# A nanobody against a PIN domain, side chain by side chain

Our target is a PIN domain-containing protein from Oxalobacteraceae. The site is mostly helical, with hydrophobic side chains lying among charged ones and a few loop residues.

Here is the target: MSLVLFDSNILIDNLEGHAAAVIEIMHYRDAMISSITWVEIACKMDHAGVQRFKKFLADASIQVVHPDDDIMERAALIRGRSLKTPPKLPLLDCIIRATAEVHRRVVITRNPADFGGEGPMVRVPYEIVNGLAINIRPPAP

And here is our starting nanobody: QLQLVESGGGLVQAGGSMRLSCAASRNIDNYVVGWHRQAPGKQRELVAKIAYSYTIYADSVKGRFTISRDNTKNTVYLQMNSLKVEDTAVYYCAAFGLIRAESYWGQGTQVTVSS

The two are predicted to dock like this:
Amino acid sequence: MSLVLFDSNILIDNLEGHAAAVIEIMHYRDAMISSITWVEIACKMDHAGVQRFKKFLADASIQVVHPDDDIMERAALIRGRSLKTPPKLPLLDCIIRATAEVHRRVVITRNPADFGGEGPMVRVPYEIVNGLAINIRPPAP
Amino acid sequence: QLQLVESGGGLVQAGGSMRLSCAASRNIDNYVVGWHRQAPGKQRELVAKIAYSYTIYADSVKGRFTISRDNTKNTVYLQMNSLKVEDTAVYYCAAFGLIRAESYWGQGTQVTVSS
């Protein structure tokens, strides 16, 4: 089973009840999210909601990973390359990408361009068009 | 808010079968529901989980255990066949909320497999 990091859009799709996101999240164990992703989701919640979210992540064995020196150094390299060779990647996306790279995690995302394109380390499980999940590629049993 | 009540545990001889039930206090359509177990001296581990028609099993129980769901009764079942002494544990039902990022646990039911 692959070790993964979920991008924000997968968790948001799950919170919106998209079956493809639910299946993707329930498939993996010991998944990670960046603390940037955690903030993006939690900022929409009241205090009770944040406590439920924390418990949910712990019970689902989803680790929140904060940037350390290795992650921030990697993020600086990613950002620097994007400034020289367009498109320029936003700083927060560089930190998320660096988190996945340092932890050798397959990124699960709907936006593979944010992570250098689809490939062995960047998985696109589905697309959302007009509120519907299409081109669904569920994880292997 | 959501209460989960396990039933069906007990003593069974190795090679036997047993069915566990997890009755939910309200609709569970939007939950990932599963069974976890904790054997003496071990960490709690996933046994099986279900959402919609999608199921996941621990490697140690594949082919022997089957999880199923009856949404009309708000109940999830675990059919355990070919039981081994190693299956002895407290079995917990857990529900993970899809929309509100919440989780609930039952109190557990003991399963004891004698040789």

Numbering runs sequentially along each chain, with no antibody scheme. Every structure and binding effect here is a model prediction, not an experimental finding.

At the outset, the binder's CDR2 loop gathers around target Met26, while CDR3 reaches target Asn14, Phe56 and Asp59. We build each candidate from the best design so far, the reference, and compare the two.

## CDR2 and the Met26 helix

We begin with D29A+Y52L, a predicted setback. Binder Tyr52 rests against target Ala19 and Val22, while Asp29 in CDR1 has no steady partner. Losing the ring may be the cost, but the edits come together and the candidate cannot be placed reliably.

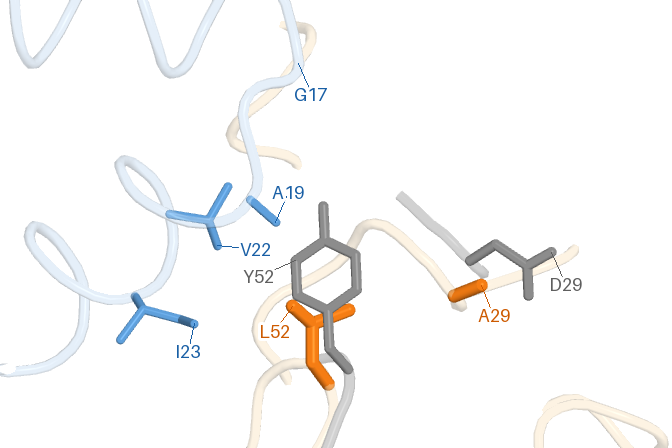
D29A+Y52L with target Ala19, Val22 and Ile23; old side chains are gray, new ones orange and target residues blue. These views use one predicted model apiece and draw its polar contacts as dashes; some don't hold up in repeat predictions, and the text doesn't count them.

Judged against the reference, A51L has a looser predicted hold. Binder Ala51 touches target Met26, and leucine might crowd that spot in this setting, though we have no trustworthy structure to check.

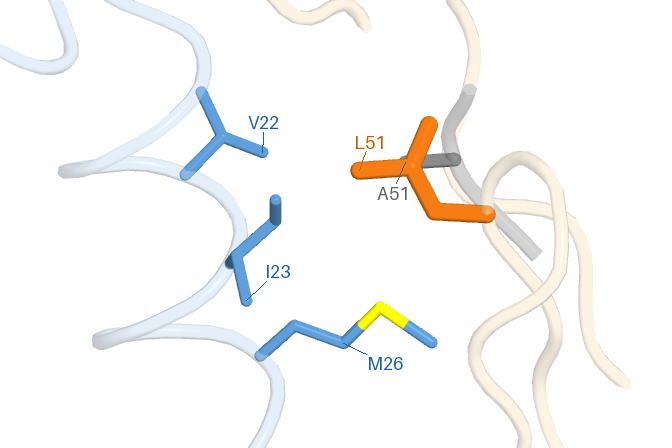
A51L beside target Val22, Ile23 and Met26.

## CDR3 and binder position 51

Given I99Y, predicted binding rises. Binder Ile99 only grazes target Leu15, whereas tyrosine lies against target Glu16 and Gly17, plausibly because its ring reaches farther. This becomes our reference.

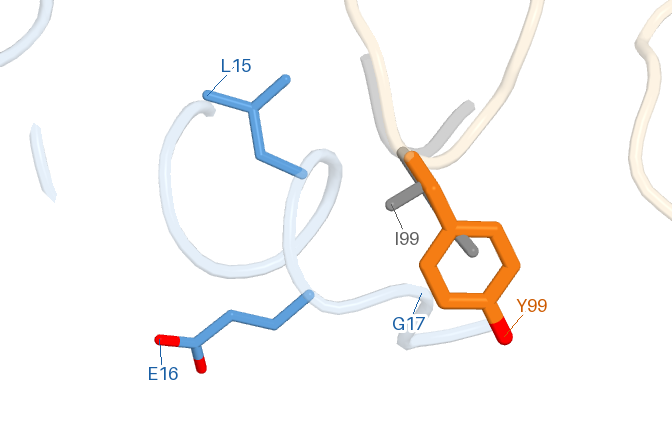
I99Y with target Leu15, Glu16 and Gly17.

Computationally, A51L+Y99P+A101L binds far less favorably than the reference. It replaces the new tyrosine and enlarges two alanines, one facing target Met26, the other target Phe53 and Phe56. No dependable binding arrangement emerges, and we cannot single out a culprit.

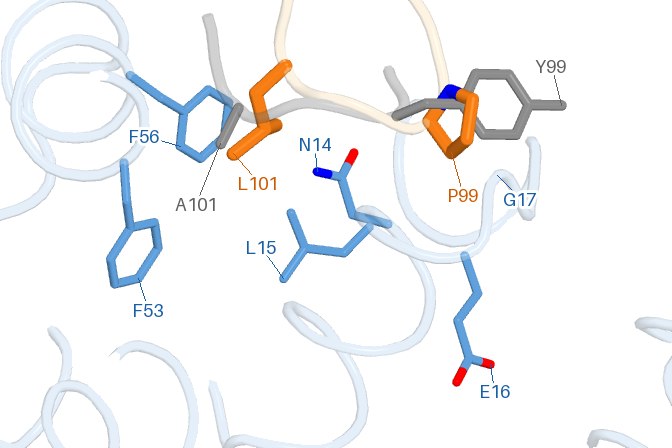
A101L+Y99P with target Glu16, Gly17, Phe53 and Phe56.

Now take A51L alone, with binder Tyr99 in place: a much weaker predicted hit than the reference. Again, enlarging the side chain beside target Met26 leaves the binder's placement uncertain. We keep the I99Y design.

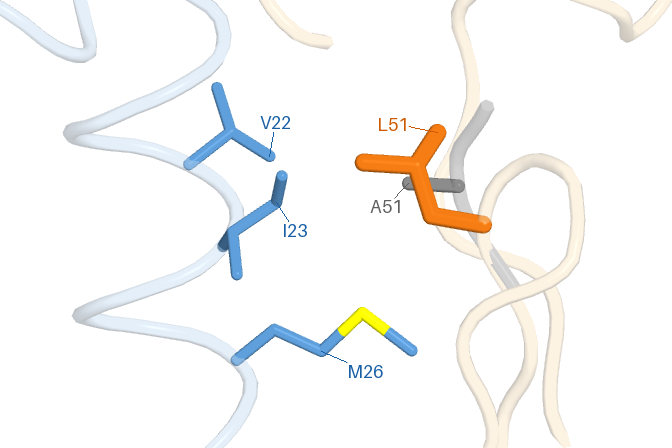
A51L near target Val22, Ile23 and Met26.

For A51L+G97Y+Y99P, predicted affinity rises sharply, and we carry all three edits forward. Binder Leu51 now spans target Val22, Ile23 and Met26, while binder Pro99 meets target Gly17 and Val22. Binder Tyr97 has no steady target contact, where glycine brushed target Phe56.

Why does leucine fit now? Perhaps replacing glycine and adding proline shape CDR3 so that the binder sits differently; its Tyr52 does shift from target Ala19 and Val22 to Ile23. That is an inference, and the credit belongs to the combination.

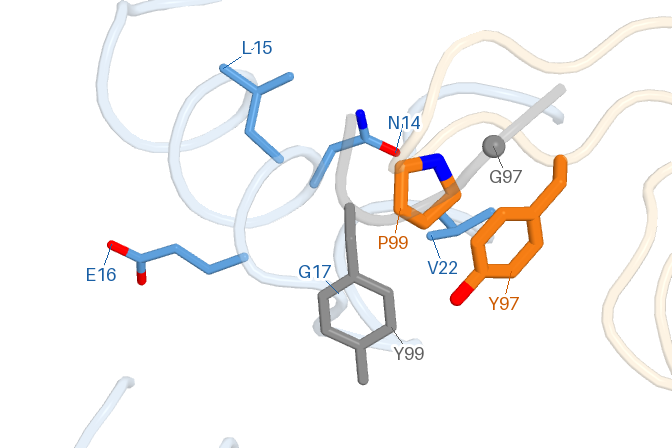
Y99P+G97Y with target Asn14, Gly17 and Val22.

## The surface around target Phe53

Next comes I56V+A101F, a predicted improvement and our new reference. Binder Ala101 lies against target Arg52, Lys55 and Phe56, with a backbone hydrogen bond to Lys55. Phenylalanine instead nestles among target Leu15, Ile41, Met45, Phe53 and Phe56. Meanwhile, binder Val56 trades target Met26 for Arg29. Filling a hydrophobic pocket is an attractive explanation, although either edit could contribute.

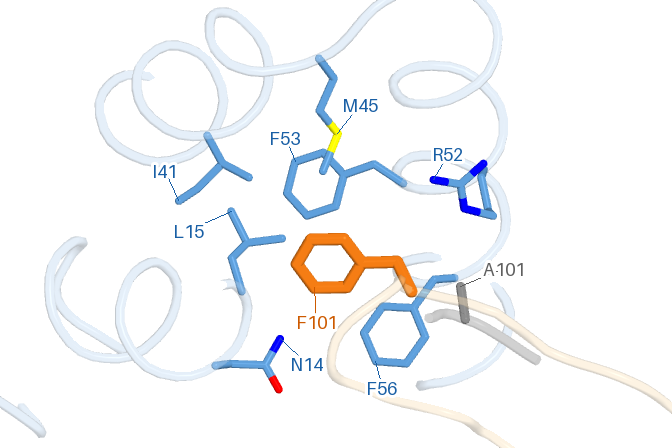
A101F among target Leu15, Ile41, Met45, Phe53 and Phe56.

Against this reference, F101R has a far looser predicted hold. The candidate finds no reliable placement, which is what we might expect from exchanging an aromatic ring for a charge in an oily pocket.

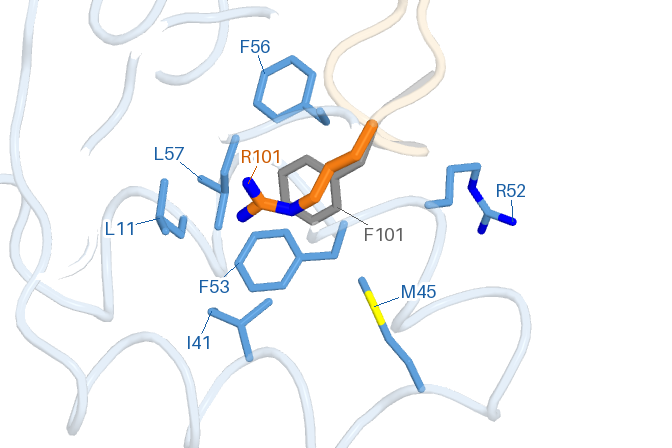
F101R, laid onto the earlier design's pose, with target Ile41, Met45, Phe53 and Phe56.

## CDR2 and the end of the Met26 helix

With K49G, modelled binding drops. Binder Lys49 leans on target Met26 and hydrogen-bonds to the target backbone at Met26 and Tyr28. Glycine has no side chain to do either job, and the salt bridge from binder Asp59 to target Arg29 also disappears. Lysine seems to anchor this edge, and it stays.

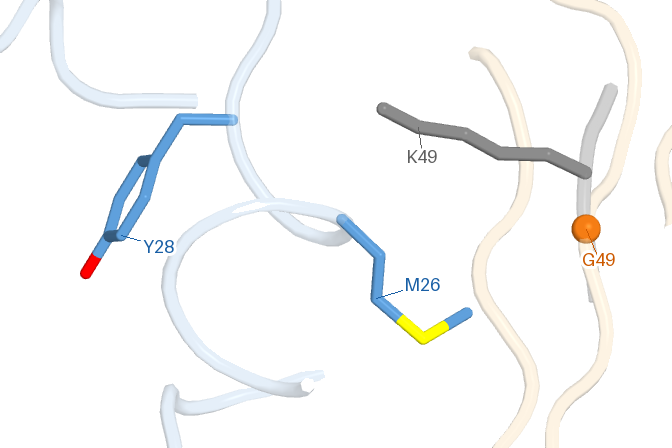
K49G beside target Met26 and Tyr28.

Computationally, Y54R binds comparably to the reference. Arginine keeps the tyrosine's contact with target Ile23, adds Met26, and hydrogen-bonds to target His27 and the Pro139 backbone. The contacts don't explain why this brings no gain. Binder Tyr54 remains.

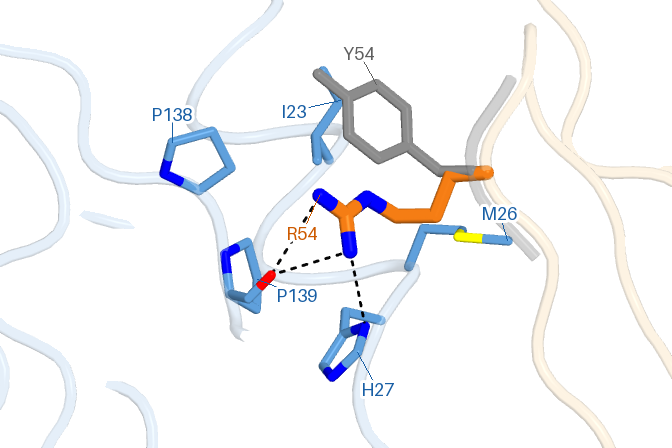
Y54R with target Ile23, Met26, His27 and Pro139.

## CDR3 between target Asn14 and Asp59

The candidate with P99Q+S103W is a much weaker predicted hit. Binder Ser103 hydrogen-bonds to target Lys55 and Asp59; tryptophan loses those bonds and scarcely reaches the aspartate. Binder Gln99 keeps target Gly17 but gives up Val22. Either loss could matter, and neither edit is kept.

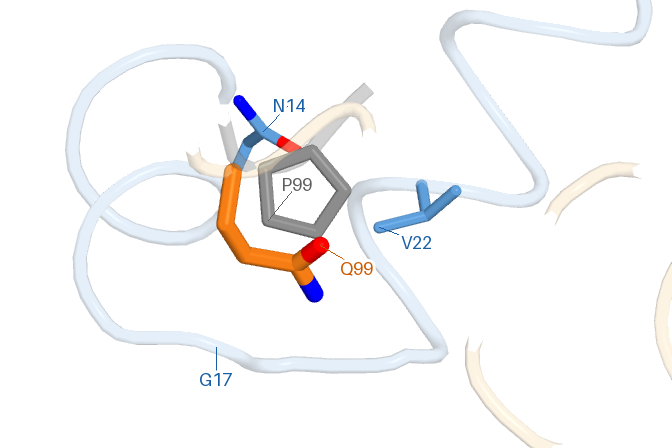
P99Q with target Asn14, Gly17 and Val22.

For L98V+E102A+S103N, predicted affinity falls steeply. Binder Val98 retains the backbone bond to target Asn14 but, being shorter, misses target Ile25. Binder Asn103 still bonds to target Asp59, though no longer to Lys55. Binder Glu102 has only faint contacts to lose. This candidate and the previous one both lose the bonds to target Lys55, which is suggestive, but neither isolates the serine.

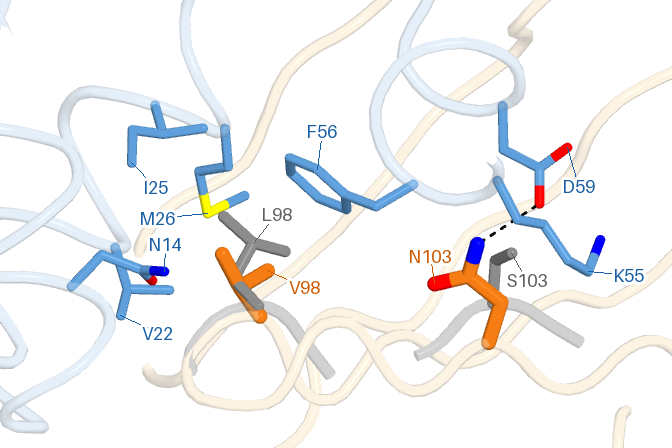
L98V+S103N with target Asn14, Ile25, Lys55 and Asp59.

## Both loops around target Val22 and Met26

I50Y comes out as a neutral change in predicted binding. Either residue merely skims target Met26, so the ring apparently has little to offer. The reference stands.

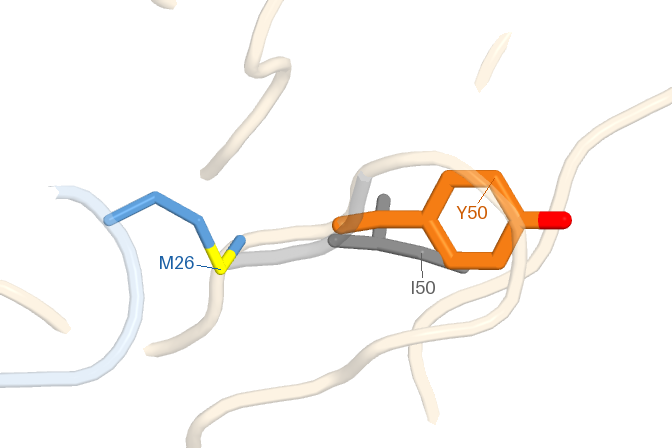
I50Y near target Met26.

With A58G+L98I, the modelled hold is neither firmer nor looser. Binder position 58 hardly meets target Arg29 either way. Binder Ile98 preserves leucine's contacts with target Asn14, Val22, Ile25 and Phe56 and adds Met26, suggesting that a similarly sized hydrophobic residue can serve. We carry neither edit forward.

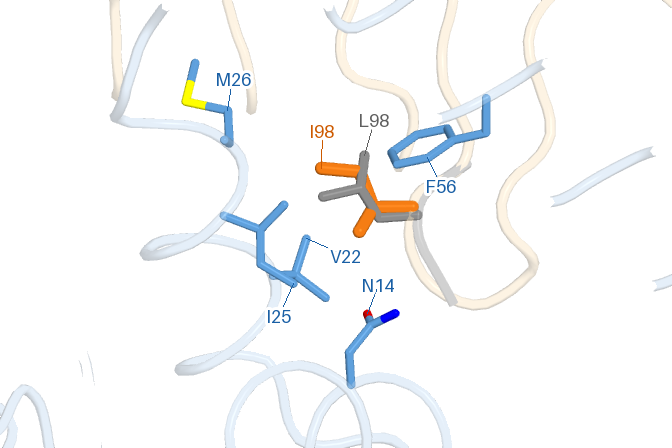
L98I among target Val22, Ile25, Met26 and Phe56.

Given I50V+L51G+P99T, expected binding drops. Binder position 50 stays marginal, Gly51 surrenders leucine's packing against target Ile23 and Met26, and binder Thr99 swaps target Val22 for Asn14. Lost hydrophobic contact and a more flexible CDR3 are both plausible causes.

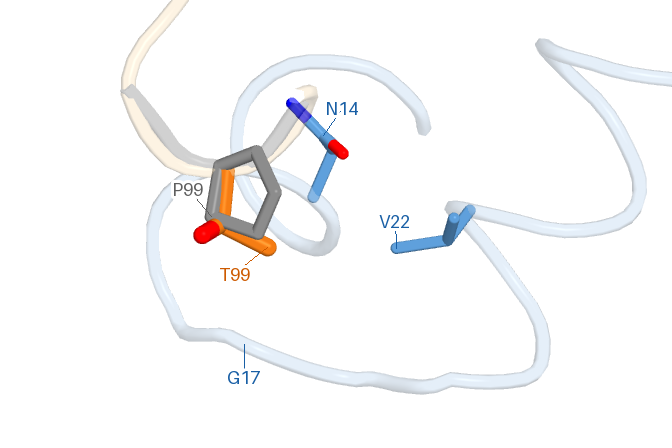
P99T with target Asn14, Gly17 and Val22.

Computationally, L51W+V56M binds less favorably than the reference. Yet binder Trp51 adds target Ala19 and Val22, and binder Met56 keeps valine's partners. Look elsewhere, though: binder Lys49 loses its bond to target Tyr28, and the salt bridge to target Arg29 goes. The extra bulk may nudge the binder out of position.

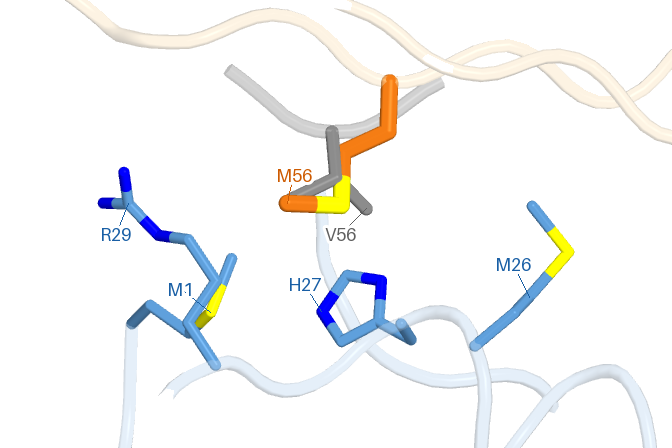
V56M with target Met1, His27 and Arg29.

## CDR3 around target Phe56

The candidate with L98F+R100G+F101L is a predicted hit comparable to the reference, which stays. Binder Phe98 keeps leucine's contacts and adds target Met26. Binder Gly100 still bonds to target Arg52, since that bond uses the binder's backbone. Binder Leu101 touches target Leu15, Phe53 and Phe56 but misses Ile41 and Met45. Each edit may be tolerated, or gains may offset losses.

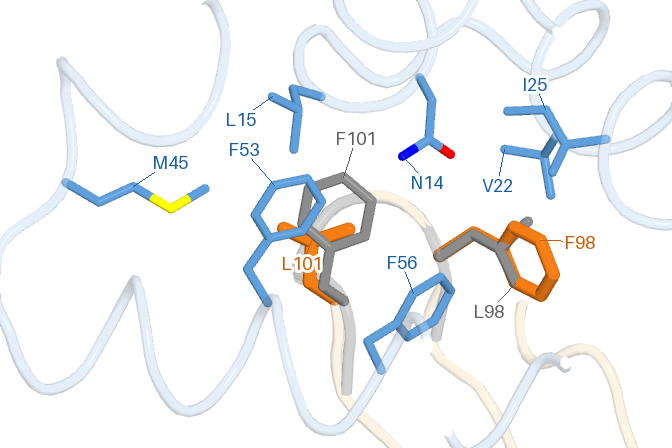
F101L+L98F with target Leu15, Val22, Ile25, Phe53 and Phe56.

## The whole interface

Our best design carries A51L+I56V+G97Y+I99P+A101F, and its predicted binding is far stronger than that of the start.

Here is its sequence: QLQLVESGGGLVQAGGSMRLSCAASRNIDNYVVGWHRQAPGKQRELVAKILYSYTVYADSVKGRFTISRDNTKNTVYLQMNSLKVEDTAVYYCAAFYLPRFESYWGQGTQVTVSS

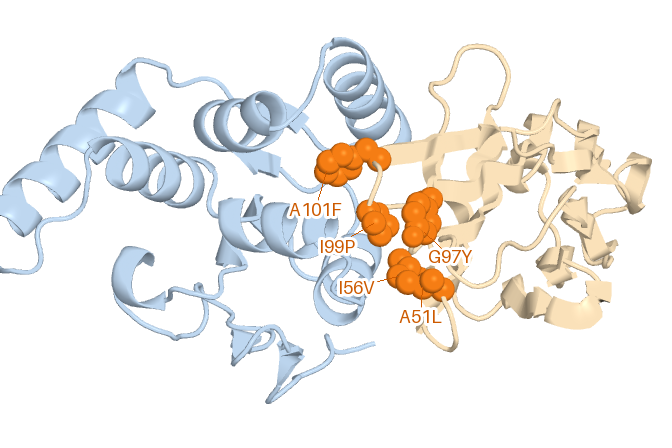
The final complex, target pale blue and binder pale orange, with side chains that differ from the start as orange spheres.

So what does this target want? In CDR3, the predictions favor a hydrophobic residue at 101 for the pocket around target Phe53: phenylalanine, or possibly leucine. They favor another at binder 98, long enough to reach target Ile25, and appear to prefer a small polar serine at 103 for target Lys55 and Asp59.

In CDR2, they favor Lys49 bonding to the target backbone, and moderately sized hydrophobic residues at 51 and 56. Binder Leu51 appears in an improvement only alongside Tyr97 and Pro99, so treat those as a set. Binder positions 50, 54 and 58 look more forgiving.

The predictions disfavor arginine in the pocket and removal of the anchoring lysine. Less certainly, since those edits come in groups, they also argue against glycine or tryptophan at binder 51, valine at 98, and replacing Pro99 or Ser103.